A nanobody against a helix-turn-helix regulator from Actinomycetes

How do you hold on to a surface where small hydrophobic patches lie among charged side chains and exposed loop backbone? Burying a polar group costs it its water, so a binder has to offer something in return. That is our problem with this helix-turn-helix transcriptional regulator from Actinomycetes. All the structures and effects here are a structural model's predictions, plausible but unverified by experiment.

Our target: MTDQTREPAPRERRLPPRAAPNAGLPDWPHGTSDDPAAEKVRRLAVRLAEVMAERGLSARAAAKLAGIGIGTVQVIQHGDRWPDTRAVARLEVALDTALWPGHPPTD

Our starting nanobody: QVQLVESGGGLVQAGDSLRLSCAASGRISSFFAMAWFRQAPGKEREFVAAIIIRIDYEYYADSVRGRFTISKDNAKNTVNLRMNSLKSEDTAIYYCAAARSRRGFQLAREDSYAYWGQGTQVTVSS

A model of the two together, with the target as the first chain:
């Protein structure tokens, strides 16, 4: 007989402290994450991809405009690590548009 | 106060090469991007190629990719368009354009560019 009282409630789960934003989302940045912080990063990734496509910019061009390494842009694109806030700010300034999702979410 | 002057247009035969230059009255480094557009008789003006000045990022319309090359020359303060393998459908007035602002900017959109030259005629005969 197994002890069921120790299993956590599904909606209370958050990613472990060291998990990447893409943990549990194998088709990043598509879908949604159950972790609210990872979901913010996922929306950032979607928004960055939209802006780059709209403007005709490669990841390398976006990185050069922002004065960051291409690997820093790829972190957002792939969700492999939590992005540096300075990098996000530099991308927003260079692209002259918001990338980080607002809070609370709008309609 | 900003003037863009195109040069290098003319009459050539299909298969020939031609080089257009766009001279700016101010330093080209003050612009975010510069571009070439063209307008054939009876048609809407269309995007040809653009360059983001600071980073030398080149962007081309599909119809010219592989045949045309955009470049900047800081010493001469020009942006140039080398046109190879010209076809009769390349016949048009070619306009130089420049943008200072990144706000809402799209490389291939006319309304992203605030400054325009008078144009230079390119005619490609068969």
């Amino acid at each position: 007989m197994t002890d069921q009282t120790r299993e956590p409630a599904p909606r209370e789960r958050r990613l472990p402290p060291r998990a990447a934003p893409n943990a549990g989302l194998p088709d990043w940045p598509h879908g949604t994450s159950d972790d609210p912080a990872a979901e913010k990063v996922r929306r950032l990734a979607v928004r960055l991809a939209e802006v780059m496509a709209e403007r005709g910019l490669s990841a390398r061009a976006a990185a050069k405009l922002a004065g960051i390494g291409i690997g820093t842009v790829q972190v957002i694109q792939h969700g492999d690590r939590w992005p540096d806030t300075r990098a996000v700010a530099r991308l927003e300034v260079a692209l002259d548009t918001a990338l980080w999702p607002g809070h609370p979410p709008t309609d | 106060q900003v003037q863009l002057v195109e040069s290098g247009g003319g009459l050539v035969q299909a298969g020939d090469s031609l080089r257009l230059s766009c001279a700016a009255s101010g330093r080209i480094s003050s612009f975010f991007a510069m571009a070439w557009f063209r307008q054939a008789p009876g048609k809407e003006r269309e995007f040809v190629a653009a360059i983001i000045i600071r980073i030398d990022y080149e962007y081309y319309a599909d119809s010219v990719r592989g045949r045309f090359t955009i470049s900047k020359d800081n010493a001469k303060n020009t942006v140039n368009l080398r046109m190879n393998s010209l076809k009769s459908e390349d016949t048009a007035i070619y306009y130089c354009a420049a943008a200072r602002s990144r706000r809402g900017f799209q490389l291939a959109r006319e309304d992203s560019y605030a400054y325009w030259g008078q144009g230079t005629q390119v005619t490609v005969s068969s």

Numbering runs sequentially along each chain, without an antibody scheme. Substitutions are always in the binder, and each variant is made from the running best, initially the starting nanobody.

(1) We begin with p.Ala33Ile + p.Arg54Ser + p.Gln106Ile + p.Leu107Ile. Ala33 makes no lasting contact, and Arg54 in CDR2 hydrogen-bonds to target Leu65's backbone. In CDR3, Gln106 lies against target Glu54 and Arg55, while Leu107 grazes target residues 55 to 57. Against the target, this form is predicted to outperform the running best, and we keep it. Ile107 rests on target Arg55 and Gly56, with a backbone-to-backbone hydrogen bond to the former. That may outweigh the bond lost at position 54, though no substitution is isolated.

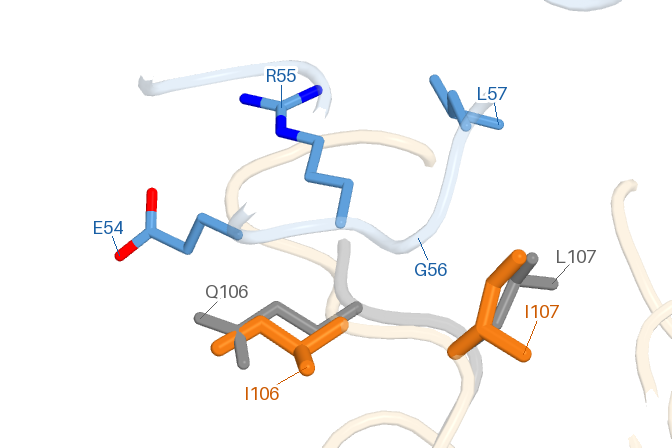
Substitutions p.Leu107Ile + p.Gln106Ile beside target Glu54, Arg55, Gly56 and Leu57, with old side chains gray, new ones orange and target residues blue. Each close-up shows one of several predicted models, with close polar atoms joined by dashes; the text goes by what most predictions agree on, which may be fewer bonds.

(2) Consider p.Ile55Thr + p.Tyr57Phe + p.Phe105Leu + p.Ile107Val. In CDR2, Ile55 covers target Ala61, Lys64 and Leu65, and Tyr57 hydrogen-bonds to the backbone of target Gly56 and Ser58. Phe105 and Ile107 both touch target Arg55. Predicted binding worsens sharply, and the model cannot place the binder reliably. Losing a hydroxyl and trimming three hydrophobic side chains could each contribute.

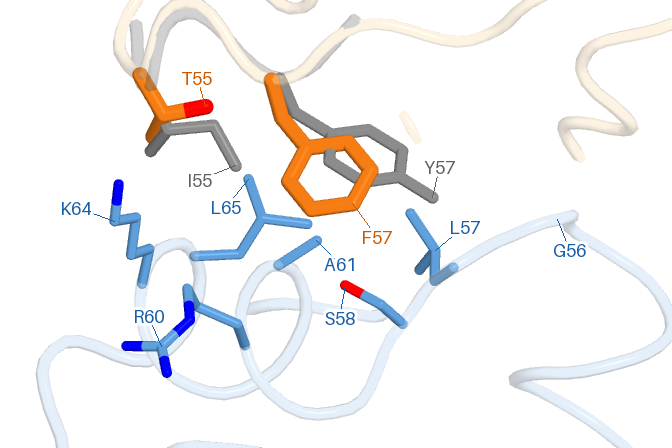
Substitutions p.Tyr57Phe + p.Ile55Thr, overlaid on the earlier pose, near target Gly56, Ser58, Ala61 and Leu65.

(3) Suppose you make p.Phe32Tyr + p.Ile55Val + p.Tyr57Phe + p.Arg103Lys. Besides those two CDR2 positions, this alters Phe32 in CDR1, which touches target Leu65, and Arg103, salt-bridged to target Asp96. Computed binding goes far down, with no dependable pose. A smaller residue 55 and the missing hydroxyl at 57 are again suspects.

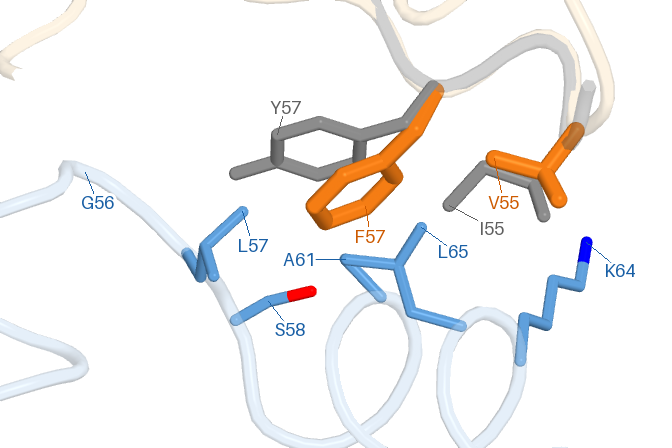
Substitutions p.Tyr57Phe + p.Ile55Val, overlaid on the earlier pose, near target Gly56, Ser58, Ala61 and Leu65.

(4) Next is p.Phe105Gly + p.Ile107Leu. Phe105 leans on target Arg55 and Leu57, and Ile107 on target Arg55 and Gly56. The binder is now expected to bind much less readily, and its placement is uncertain. Glycine removes a whole ring and probably loosens CDR3, although leucine may share the blame.

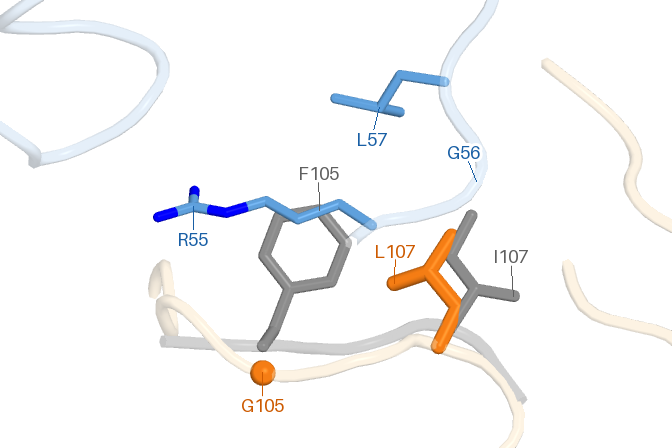
Substitutions p.Ile107Leu + p.Phe105Gly, overlaid on the earlier pose, near target Arg55, Gly56 and Leu57.

(5) Now p.Ser54Ala + p.Tyr59Phe + p.Arg102Glu + p.Ile107Ala. Ser54 brushes target Leu65, Tyr59 covers target Gly56, Arg102 hydrogen-bonds to target Ala94's backbone, and Ile107 holds target Arg55. This form is predicted to perform on a par with the running best, which stays. Phe59 keeps its contact, Glu102 meets target Asp96, and both alanines lose touch. Apparently neither the hydroxyl at 59 nor bulk at 107 is indispensable here.

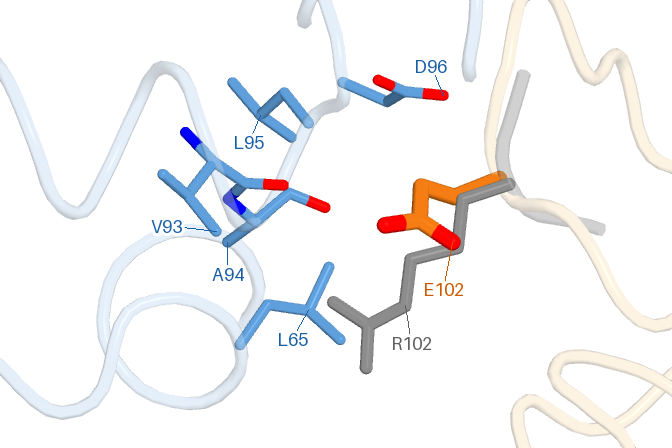
Substitution p.Arg102Glu beside target Ala94, Leu95 and Asp96.

(6) Take p.Ile52Tyr + p.Arg103His. Ile52 in CDR2 touches only target Leu65, while Arg103 pairs with target Asp96. Modelled binding improves greatly, giving a new running best. Tyr52 spans target Leu57 and Leu65 and hydrogen-bonds to target Arg55's backbone. His103 only skims the aspartate, and Ile107's backbone bond shifts to target Glu54. Tyrosine is the likelier contributor, since its ring covers the leucines while its hydroxyl satisfies a backbone group.

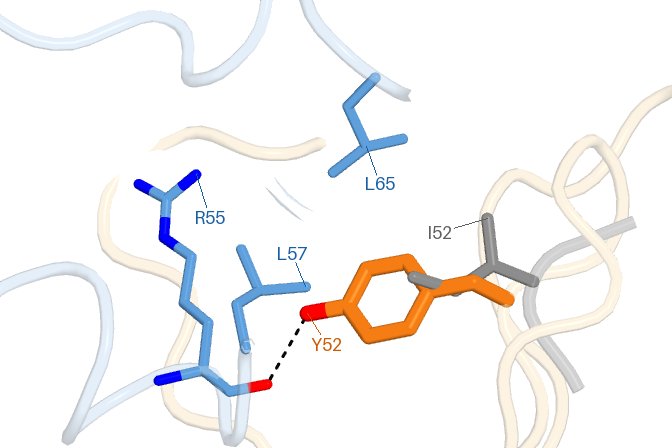
Substitution p.Ile52Tyr beside target Arg55, Leu57 and Leu65.

(7) If you make p.Ile55Gln + p.Tyr59Gln, you replace the residues covering target Ala61, Lys64 and Leu65 on one side and target Gly56 on the other. Predicted binding falls steeply, and no trustworthy pose emerges. Flexible polar amides are probably poor substitutes for a hydrophobic branch and a flat ring.

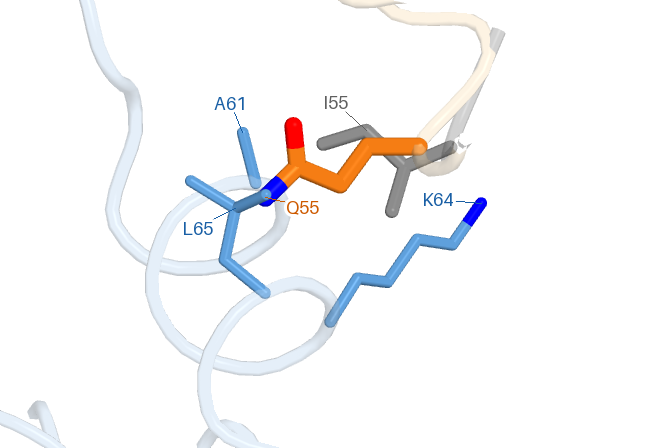
Substitution p.Ile55Gln, overlaid on the earlier pose, near target Ala61, Lys64 and Leu65.

(8) Here is p.Tyr52Ile + p.His103Arg + p.Ile106Gln + p.Ile107Leu, restoring four starting residues. Tyr52 spans the target leucines, His103 skims target Asp96, and the isoleucines meet target Glu54 and Arg55. The binder is now predicted to bind far less readily. Arg103 regains its salt bridge, but Ile52 reaches only target Leu65. The charge pair seemingly cannot repay the other losses.

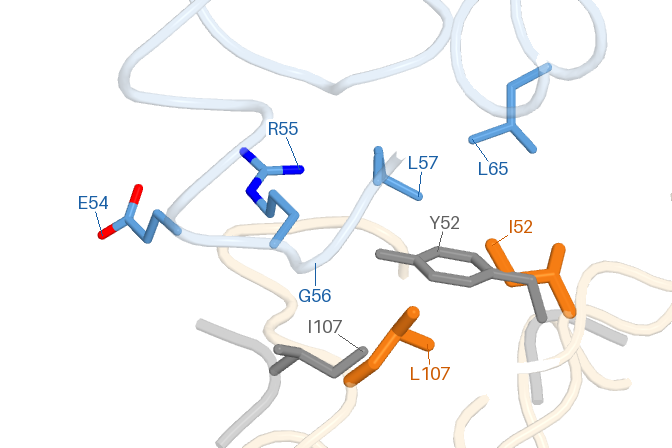
Substitutions p.Ile107Leu + p.Tyr52Ile beside target Glu54, Arg55, Leu57 and Leu65.

(9) With p.Tyr52Ile + p.His103Lys, we exchange just Tyr52, bonded to target Arg55, and His103, near target Asp96. This form performs far worse than the running best in the model. Lys103 is as loosely engaged as histidine, whereas Ile52 loses both the hydrogen bond and target Leu57. That points to the tyrosine, without proving it.

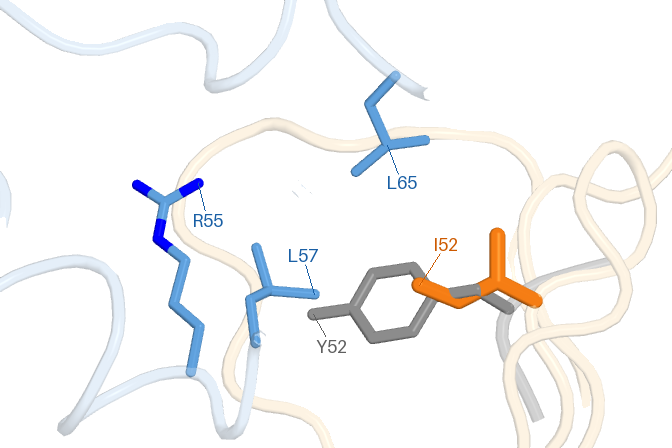
Substitution p.Tyr52Ile beside target Arg55, Leu57 and Leu65.

(10) Consider p.Tyr52Val + p.Tyr59Phe, at the rings over the target's leucines and Gly56, respectively. Predicted binding deteriorates badly, leaving the pose in doubt. Since Phe59 was tolerated in variant 5, the short valine, lacking a hydroxyl, is the likelier cause.

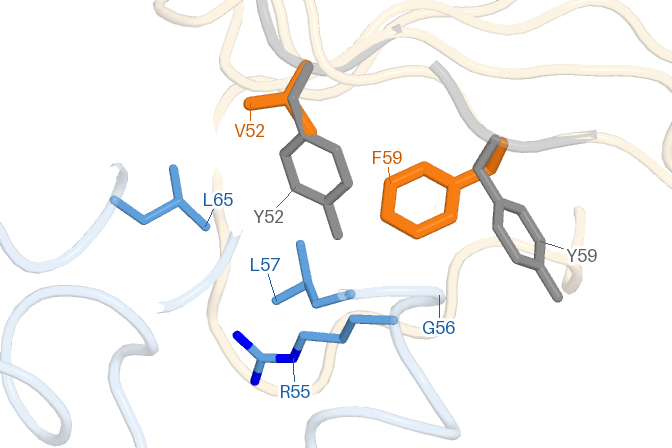
Substitutions p.Tyr52Val + p.Tyr59Phe, overlaid on the earlier pose, near target Arg55, Gly56, Leu57 and Leu65.

(11) Make p.Tyr52Val + p.Ile107Lys, changing two residues that touch target Arg55, and computed binding drops a long way. The binder finds no convincing position. Beyond the missing tyrosine, a lysine near that arginine may add charge repulsion.

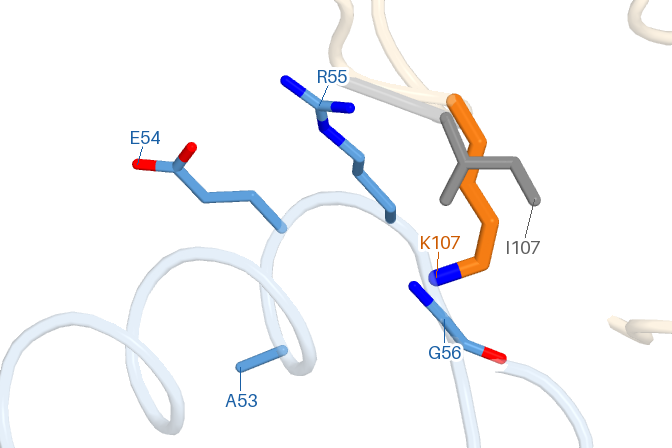
Substitution p.Ile107Lys, overlaid on the earlier pose, near target Glu54, Arg55 and Gly56.

(12) Then comes p.Tyr57His + p.Tyr59His. Tyr57 hydrogen-bonds to target Gly56 and Ser58 and lies against target Leu57 and Ala61, while Tyr59 covers target Gly56. The binder is expected to bind about as before, so the running best stands. His57 keeps the Gly56 bond and touches both Leu57 and Ala61, and His59 still covers the glycine. A ring able to hydrogen-bond may be what position 57 needs, which would fit both Phe57 variants.

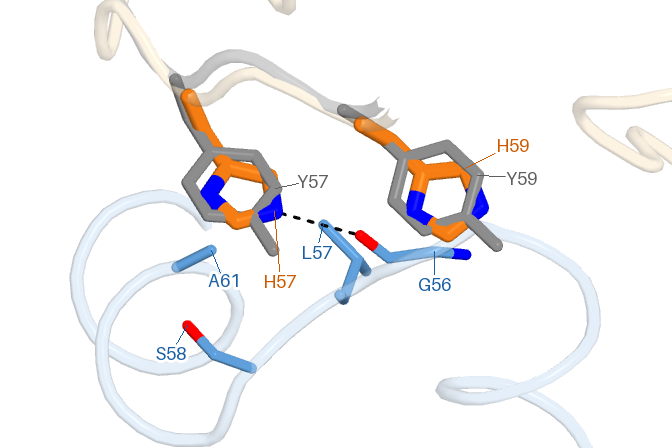
Substitutions p.Tyr57His + p.Tyr59His beside target Gly56, Leu57, Ser58 and Ala61.

(13) We turn to p.Tyr52Arg + p.Ser54Gly + p.Arg102Gln + p.Ile106Leu. Tyr52 and Arg102 both hydrogen-bond to target Arg55, Ser54 brushes target Leu65, and Ile106 touches target Glu54. Against the target, this form is predicted to fare much worse, with no settled pose. Arginine at 52 would put charge against two leucines, one plausible cause among several.

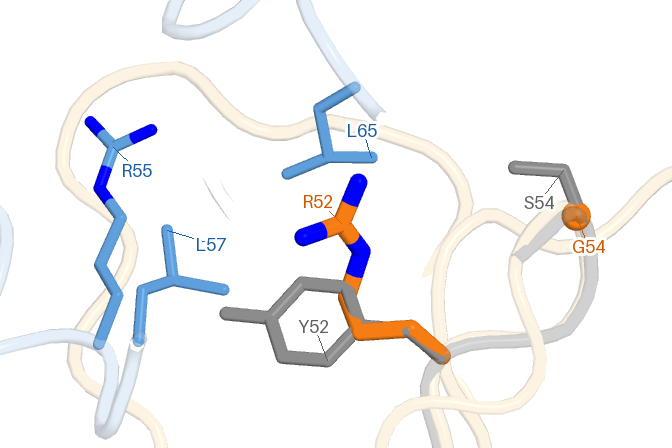
Substitutions p.Tyr52Arg + p.Ser54Gly, overlaid on the earlier pose, near target Arg55, Leu57 and Leu65.

(14) Take p.Arg102Glu + p.Phe105Glu. Arg102 reaches target Arg55, Ala94 and Asp96, and Phe105 rests against target Arg55. Modelled binding worsens severely, and the placement is unreliable. Glu102 was tolerated in variant 5, so suspicion falls on losing the ring at 105, though the surrounding binder has since changed.

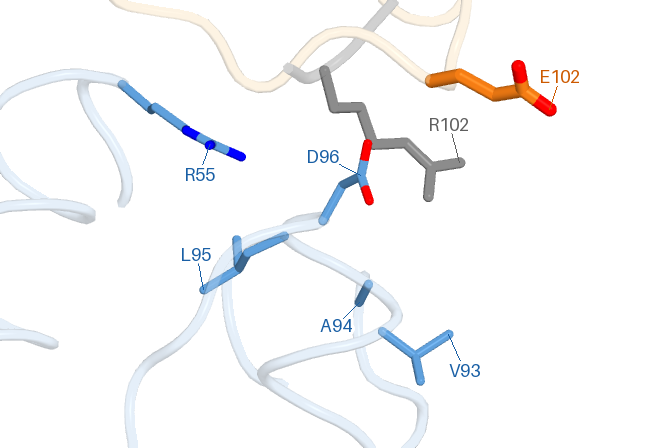
Substitution p.Arg102Glu, overlaid on the earlier pose, near target Arg55, Ala94 and Asp96.

(15) If you make p.Tyr52Ile + p.Ile106Tyr, at the contacts with the target's leucines and Glu54, predicted binding goes steeply down. The model offers no firm pose. A tyrosine at 106 apparently cannot compensate for one removed at 52, and may itself fit poorly.

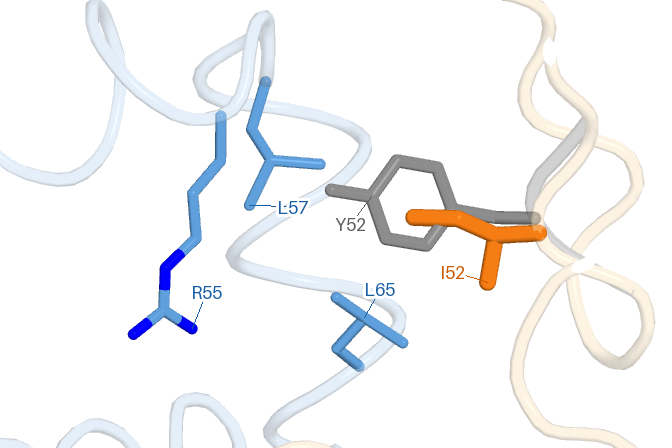
Substitution p.Tyr52Ile beside target Arg55, Leu57 and Leu65.

(16) Now p.Ala99Lys + p.Glu110Leu, at two CDR3 positions with no persistent target contact. The binder is predicted to bind more readily, and we keep both substitutions. Neither new residue engages the target steadily. Phe32 regains target Leu65, but it also did so in variants 8 and 9, so the contacts leave this gain unexplained.

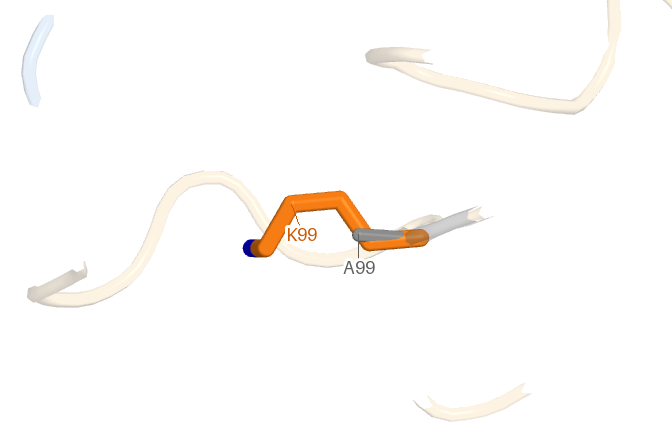
Substitution p.Ala99Lys, with no target residue close enough to be drawn.

Our overall best therefore combines variants 1, 6 and 16. It is predicted to bind far better than the starting nanobody, through a confidently modelled interface.

Its sequence: QVQLVESGGGLVQAGDSLRLSCAASGRISSFFIMAWFRQAPGKEREFVAAIYISIDYEYYADSVRGRFTISKDNAKNTVNLRMNSLKSEDTAIYYCAAKRSRHGFIIARLDSYAYWGQGTQVTVSS

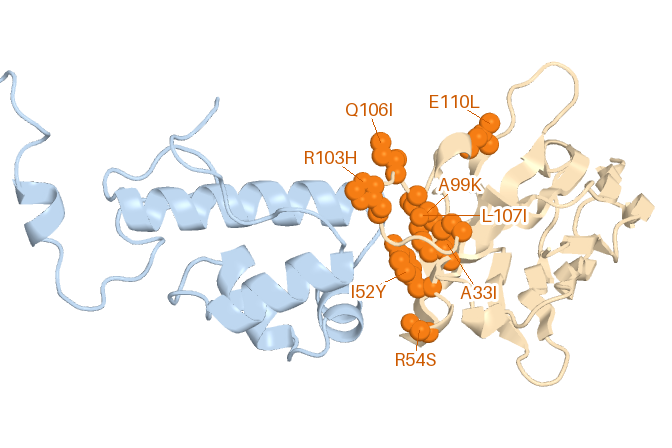
The final complex, with the target pale blue, the binder pale orange and side chains that differ from the start as orange spheres.

So what does this target want? The predictions favor hydrophobic cover combined with hydrogen bonds to its backbone, bearing in mind that no substitution was tried alone. In CDR2, that means tyrosine at 52, spanning target Leu57 and Leu65 while bonding to target Arg55, and isoleucine at 55 over target Ala61, Lys64 and Leu65. Position 57 suits a hydrogen-bonding ring, tyrosine or histidine, and 59 a ring over target Gly56.

In CDR3, the predictions favor phenylalanine at 105 against target Arg55. Isoleucines at 106 and 107 cover target Glu54 and Arg55, although 107 has some latitude. Arg102 and His103 hydrogen-bond to target Ala94 and Asp96, respectively, and a salt bridge there appears optional. Lys99 and Leu110 are favored as a pair, for unclear reasons. The changes to avoid are replacing Tyr52, making position 55 smaller or polar, putting phenylalanine at 57, and removing the ring at 105.